# Mutating a nanobody against YhcF

The starting design is a 122-residue nanobody that rests mainly on its CDR3 loop against helices and loops of YhcF, a GntR-family transcriptional regulator.

Target: MELTVDPSDPLPPYEQVRRRLHDLITAGALADDERLPPVRQLAGDLGLAAGTVARAYKLLEEEGLLLTRRGAGTRVRRSAGAGPRGRLLGEQTATFVARARELGFTADEIRRAVDGAL

Starting design: EVQLVESGGGLVQPGGSLRLSCAASGFTFSDYYMSWVRQAPGKGLEWIGRISPDGTTIYNPSLESLVTISRDNSKNTLYLQMNSLRAEDTATYYCARHKYGLTLLIPGKFYWGQGTTVTVSS

This is the structural model for those sequences.
Amino acid sequence: MELTVDPSDPLPPYEQVRRRLHDLITAGALADDERLPPVRQLAGDLGLAAGTVARAYKLLEEEGLLLTRRGAGTRVRRSAGAGPRGRLLGEQTATFVARARELGFTADEIRRAVDGAL
Amino acid sequence: EVQLVESGGGLVQPGGSLRLSCAASGFTFSDYYMSWVRQAPGKGLEWIGRISPDGTTIYNPSLESLVTISRDNSKNTLYLQMNSLRAEDTATYYCARHKYGLTLLIPGKFYWGQGTTVTVSS
């Protein structure tokens, strides 16, 4: 559950940031209505240009997962698109993945197991 | 200067309980998110949980039933209550401060203390 950018990943840095934030929000690692760092601060923390983080924030706003308001900054809108049904599945998924990682399974093994059970 | 000093570690038997403290100074404690992390010998850092300035907690799901994080802003102190301890819980425990909850998730971008060691052994 870390926010990092891998220079060797073929995905552009803004998409790596967007995807990672999306996953953190949907998994509940960031609380609903939680304030995110200003773009320049997060960019400095990640070693990225401010425009890269700004693009990721903008895409997440367009997806409905962030809301920016004057004076309140950028905040998480975790539950706007999930609903009770989606939260239930998310909680079960998070529990399963945590247990599988404790047993030493890799992400690829976990994905393959889930695919096989569908 | 900013200081975080963990205490309360030591030797405890399996099944036991332990309460760790983190004394904070040199900053406005009530403005910061605080977190507990641990590192078992030969292992990487494991996030335990975090607590917001207003007391809202988020835990690592694998530990949620075993730990409770609390804070006392009037005493500038963060607490970790651990129950039903096992040998696997042997680690050095660190408190960390961060202005935003997200910053904890960025390796090496939060301020943390020197740690307190917990050993769970018969």

All structures and outcomes here are computed, not measured. Numbering is sequential along each chain and follows no antibody scheme.

In the binder's CDR3, L102, L105 and I106 meet a leucine-rich target surface, flanked by binder Y100, P107 and K109. In CDR2, R50 pairs with target E34 and I58 lies against target A31. Each variant is made from, and compared with, the best so far, called the working design.

## T to Q at position 103

Binder T103 grazes target P37 and D45. What does glutamine do to complex formation?

Formation is predicted to be about the same, so the working design stays. Q103 hydrogen-bonds to target D45, with no evident benefit.

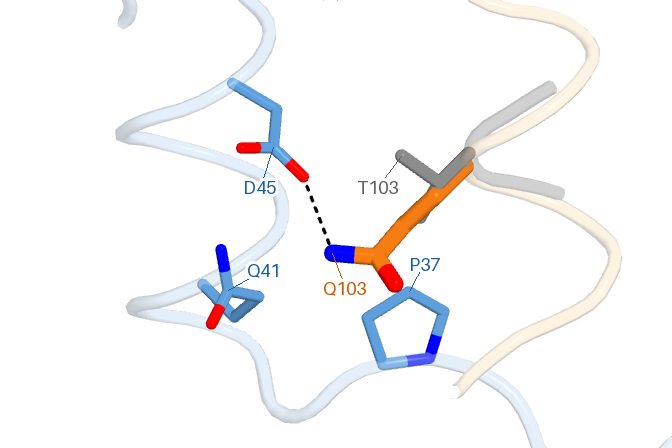
T to Q at 103 beside target P37, Q41 and D45, with the old side chain gray, the new orange and target residues blue. Throughout, dashed lines are the polar contacts of just the one model drawn; some don't hold up in repeat predictions, and the text doesn't count them.

## Y to Q at position 100, P to A at position 107

Binder Y100 covers target R35 through P38 and Q41, while P107 meets target E2 and T4. Do these mutations favour or disfavour the complex?

They are predicted to disfavour it. No reliable pose emerges, and losing either ring could be responsible.

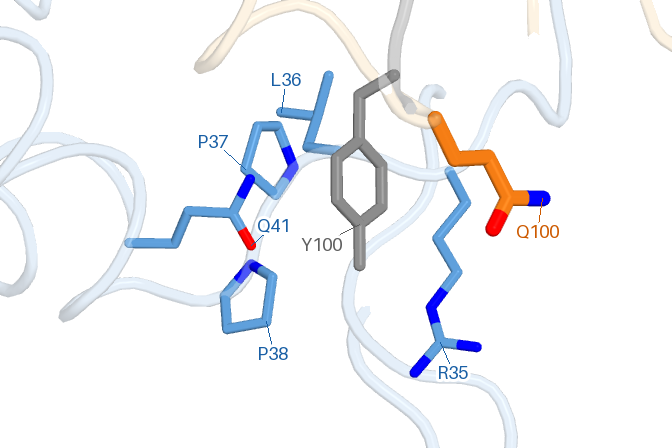
Y to Q at 100, overlaid on the earlier pose, near target R35 through P38 and Q41.

## T to Q at position 103, L to W at position 105

Binder T103 grazes target P37 and D45. Binder L105 touches target L24 and shares a backbone hydrogen bond with target L3. Is binding preserved?

Predicted binding is preserved and greatly improved, making this the working design. W105 keeps those contacts and adds target M1 and A29, while Q103 hydrogen-bonds to target D45. Since glutamine alone is neutral, tryptophan probably drives the gain, its broad ring covering more nonpolar surface.

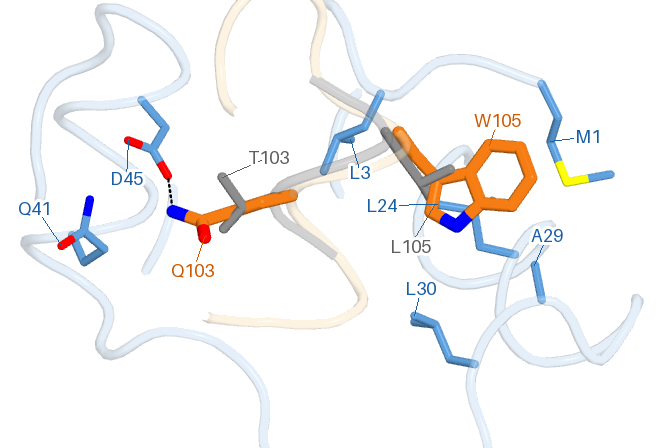
L to W at 105 and T to Q at 103, near target M1, L3, L24, A29 and D45.

## R to H at position 50, L to K at position 102

Binder R50 forms a salt bridge with target E34, and L102 nestles among target L3, L21, L30, L36, P37 and L42. Does this pair improve or worsen binding?

It sharply worsens predicted binding, leaving no dependable pose. Lysine would bury a charge among nonpolar residues, and histidine probably loses the salt bridge. Either could suffice.

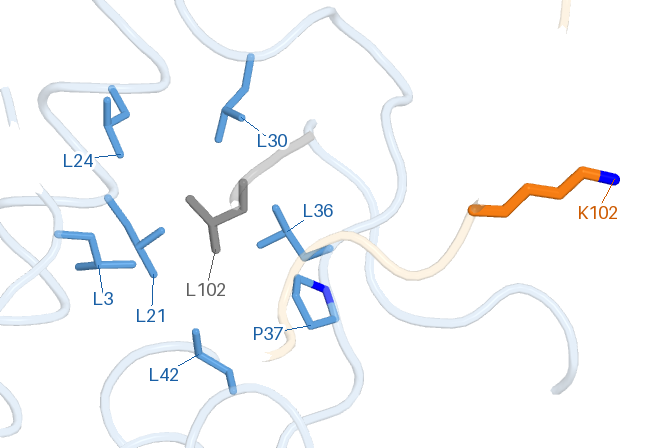
L to K at 102, overlaid on the earlier pose, among target L3, L21, L30, L36 and L42.

## I to W at position 106

Binder I106 rests against target L3 and L46. How does tryptophan affect complex formation?

Formation is predicted to be strongly disfavoured, and the binder's placement becomes uncertain. The large ring probably does not fit where isoleucine does.

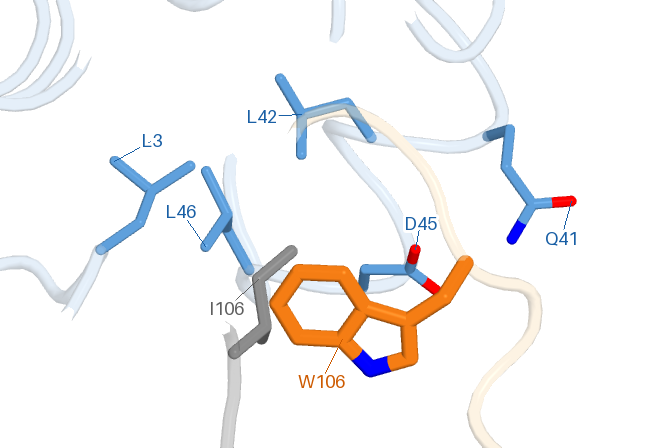
I to W at 106, overlaid on the earlier pose, near target L3, L42 and L46.

## G to R at position 101, L to W at position 102

Binder G101 brushes target L30 and E34, while L102 occupies the target's leucine cluster. Is the complex favoured or disfavoured?

It is heavily disfavoured in the prediction, with no reliable pose. Both mutations add bulk, so crowding at either position is plausible.

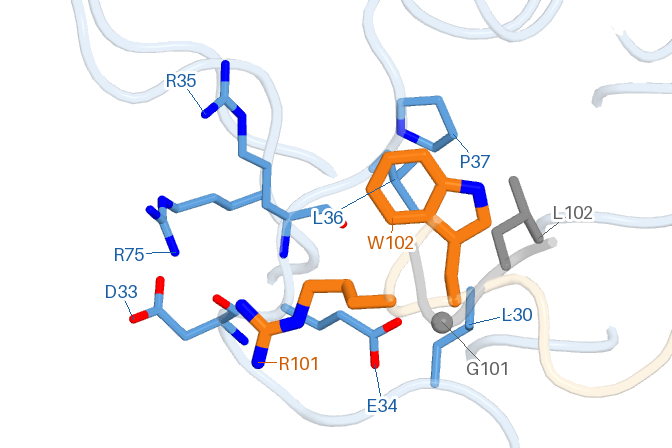
L to W at 102 and G to R at 101, overlaid on the earlier pose, near target L30, E34, L36 and P37.

## W to L at position 105, K to R at position 109

Binder W105 contacts target M1, L24, A29 and the L3 backbone, while K109 lies against target D45. Does binding survive these mutations?

Predicted binding is much reduced, and the pose is unresolved. Reversing the earlier tryptophan gain is a likely cause, though arginine may contribute.

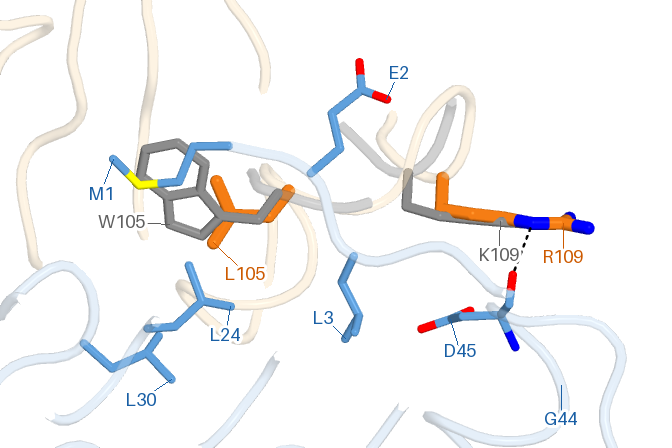
W to L at 105 and K to R at 109, near target M1, L3, L24 and D45.

## Q to R at position 103, I to L at position 106

Binder Q103 hydrogen-bonds to target D45, and I106 meets target L3 and L46. Is binding better or worse?

It is predicted to be far worse, without a trustworthy pose. Arginine could in principle pair with aspartate, and leucine matches isoleucine in size, so shape may matter here. The two effects cannot be separated.

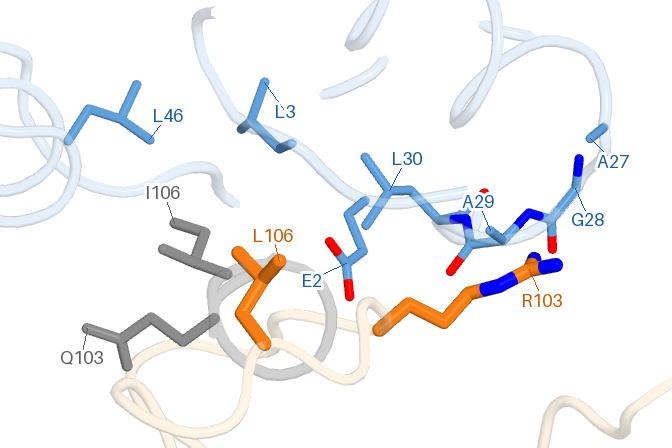
I to L at 106 and Q to R at 103, overlaid on the earlier pose, with target L3, A29, L30 and L46.

## Q to V at position 103, I to V at position 106

Binder Q103 again starts against target D45, and I106 against target L3 and L46. What do two valines do to complex formation?

Formation is predicted to be strongly disfavoured, and no clear pose results. Valine cannot make the side-chain hydrogen bond at 103 and offers less nonpolar surface at 106. Either loss may matter.

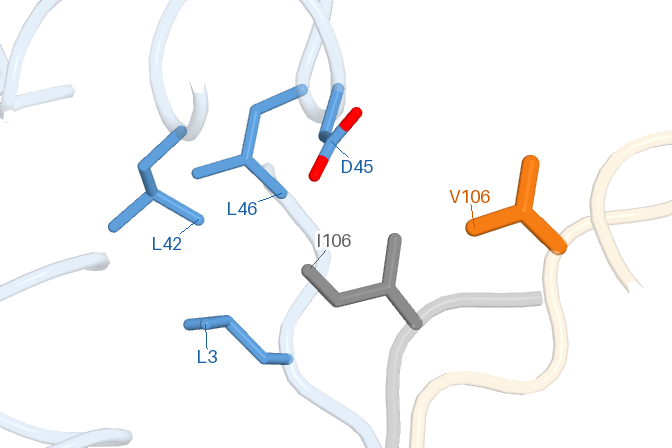
I to V at 106, overlaid on the earlier pose, near target L3, L42, D45 and L46.

## R to M at position 50

Binder R50 pairs with target E34. Does methionine favour or disfavour the complex?

It strongly disfavours the modelled complex, whose arrangement becomes uncertain. Methionine is long but uncharged, which points to the lost salt bridge.

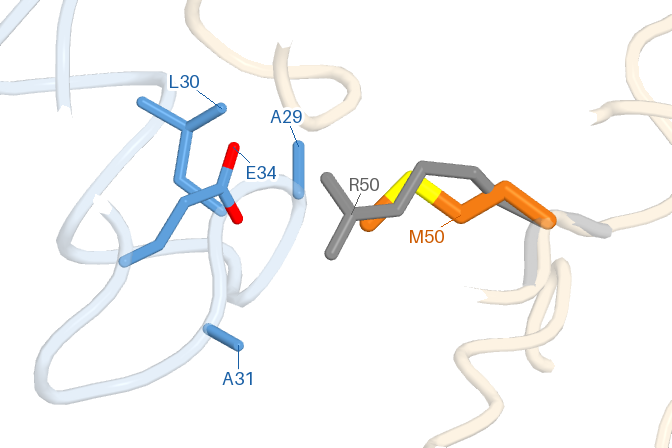
R to M at 50, overlaid on the earlier pose, near target A29, L30, A31 and E34.

## G to A at position 101

Binder G101 lightly touches target L30 and E34. Is binding preserved with alanine?

It is predicted to be preserved and improved, and A101 joins the working design. Its own contacts stay faint, but binder Y33 now hydrogen-bonds to target E34, and binder W47 and R50 reach target A29. Some packing on target L30 and R35 is lost. Alanine may restrict the loop and subtly reseat the binder.

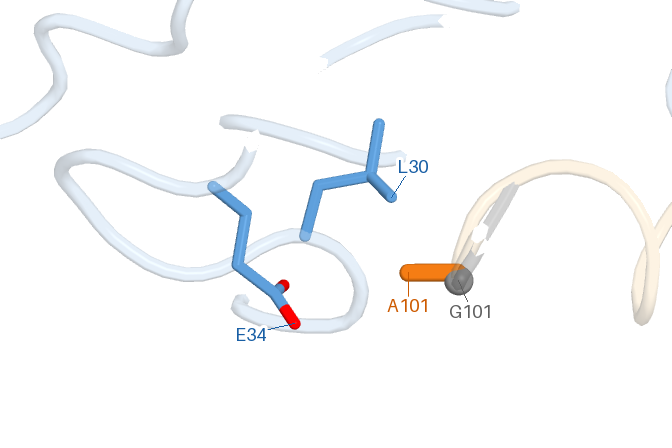
G to A at 101, beside target L30 and E34.

## Y to E at position 100, A to P at position 101

Binder Y100 lies across target L36, P37 and P38, while A101 brushes target L30 and E34. Do these mutations improve or worsen binding?

They worsen predicted binding. E100 only grazes target Q41, and P101 presses on target E34, which loses its hydrogen bond to binder Y33. The missing aromatic packing is a plausible cause, though proline's share is unknown.

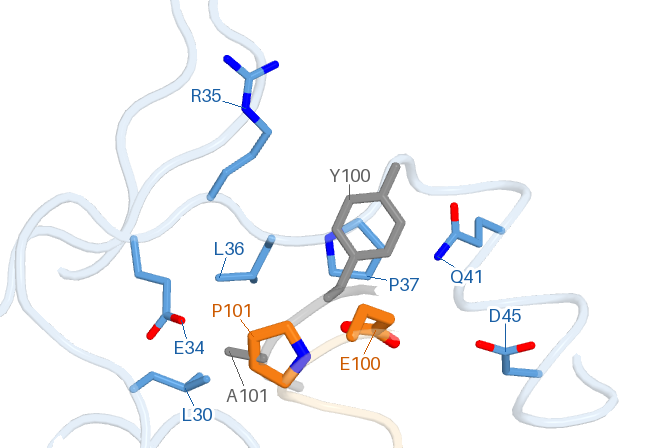
Y to E at 100 and A to P at 101, near target E34, L36, P37 and Q41.

## Y to E at position 100, W to F at position 105

Binder Y100 covers target L36 through P38, and W105 meets target L24, A29 and the L3 backbone. What happens to complex formation?

It is predicted to be strongly disfavoured. F105 retains tryptophan's contacts, whereas E100 merely skims target Q41, which casts suspicion on position 100.

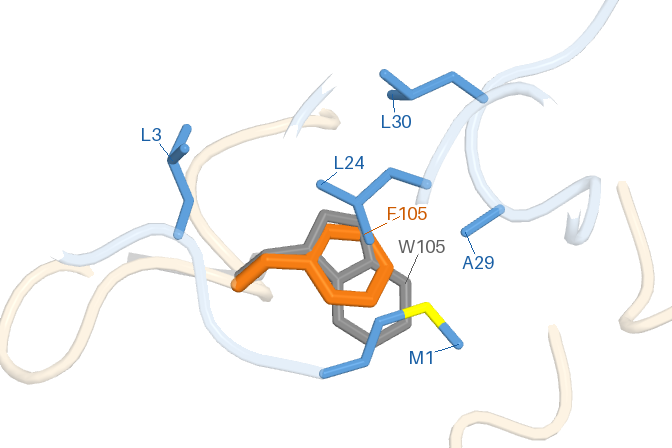
W to F at 105, near target L3, L24 and A29.

## Y to T at position 100

Binder Y100, lying on target L36 through P38, now changes alone. Is the complex favoured or disfavoured?

The prediction strongly disfavours it. T100 hardly reaches target Q41, and binder Y33 loses its bond to target E34. Threonine seems too small to replace a ring lying against prolines.

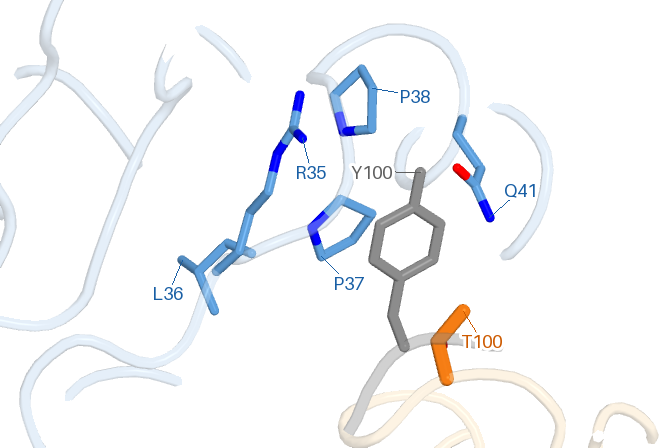
Y to T at 100, near target R35 through P38 and Q41.

## S to V at position 52, W to F at position 105

Binder S52 has no consistent target contact, while W105 meets target L24, A29 and the L3 backbone. Is binding preserved?

Predicted binding is preserved and improved, so both mutations enter the working design. F105 keeps those contacts and V52 grazes target E34. Binder P61 gains target G28, Y100 shifts toward target Q41 and L42, and Y33 loses its hydrogen bond. The smaller aromatic ring appears sufficient, but the contacts do not clearly explain the gain, and neither mutation can take sole credit.

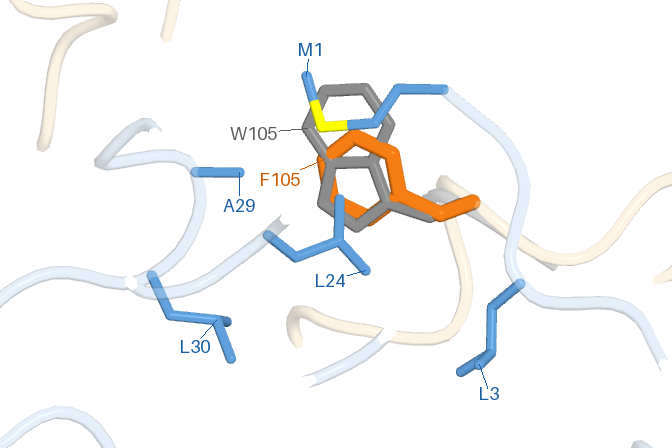
W to F at 105, with target M1, L3, L24, A29 and L30.

## Y to N at position 33

Binder Y33, in CDR1, only brushes target E34. Does asparagine improve or worsen binding?

It greatly worsens predicted binding. N33 makes no lasting contact, and binder I58 and P61 lose target E34 and G28, respectively. Tyrosine's faint contact hardly explains this, so it may support neighbouring binder residues.

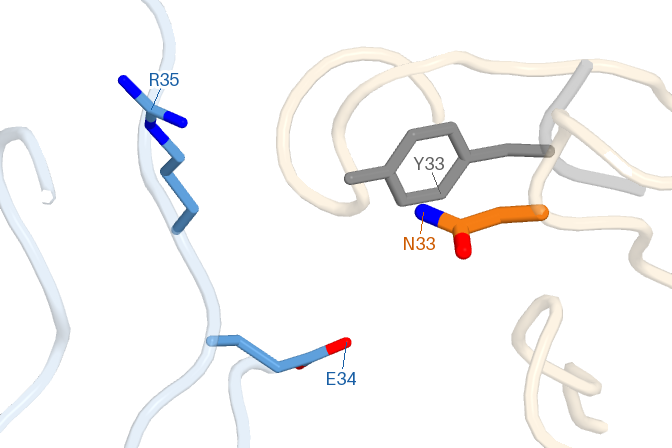
Y to N at 33, near target E34 and R35.

## R to M at position 50, alongside V52, A101 and F105

Binder R50 now has both its salt bridge to target E34 and a hydrogen bond to the target A29 backbone. What does methionine do to complex formation here?

Formation is predicted to be strongly disfavoured. M50 rests on target A29, but the pose shifts. Nonpolar contact apparently cannot replace arginine's polar interactions.

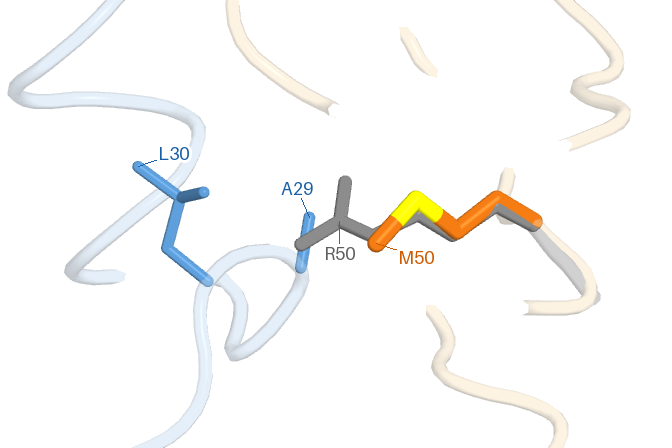
R to M at 50, with the old binder overlaid on the new pose, near target A29 and L30.

## What the target wants from a binder

The best design overall carries S to V at position 52, G to A at 101, T to Q at 103 and L to F at 105. Its predicted binding is far better than the start's, and its interface is confidently modelled.

Final design: EVQLVESGGGLVQPGGSLRLSCAASGFTFSDYYMSWVRQAPGKGLEWIGRIVPDGTTIYNPSLESLVTISRDNSKNTLYLQMNSLRAEDTATYYCARHKYALQLFIPGKFYWGQGTTVTVSS

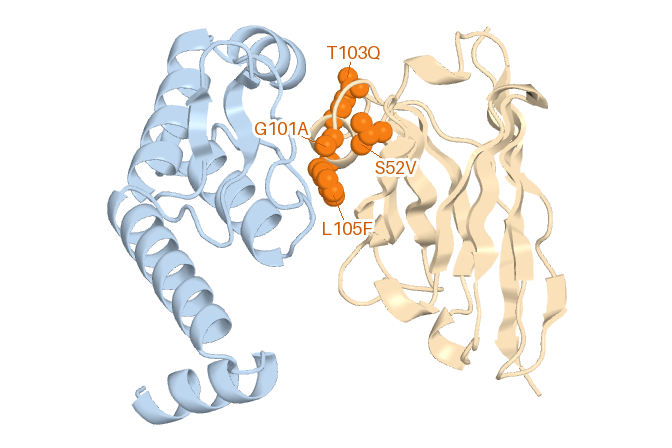
The final complex, with the target pale blue, the binder pale orange and side chains that differ from the start as orange spheres.

The predictions favour a closely fitted nonpolar CDR3. That means tyrosine at 100 against target P37, leucine at 102 in the leucine cluster, and isoleucine at 106 against target L3 and L46. Position 105 suits an aromatic ring over target L24 and A29, with its backbone bonded to target L3.

Around this core, they favour arginine at binder position 50 for target E34, tyrosine at 33 and alanine at 101. Glutamine at 103 and valine at 52 are compatible, with no separate benefit shown.

The predictions argue most directly against removing the charge at 50, trading the ring at 33 or 100 for a small polar group, and placing tryptophan at 106. Charge or bulk at 102, and even leucine or valine at 106, also look risky, though that evidence comes only from paired mutations.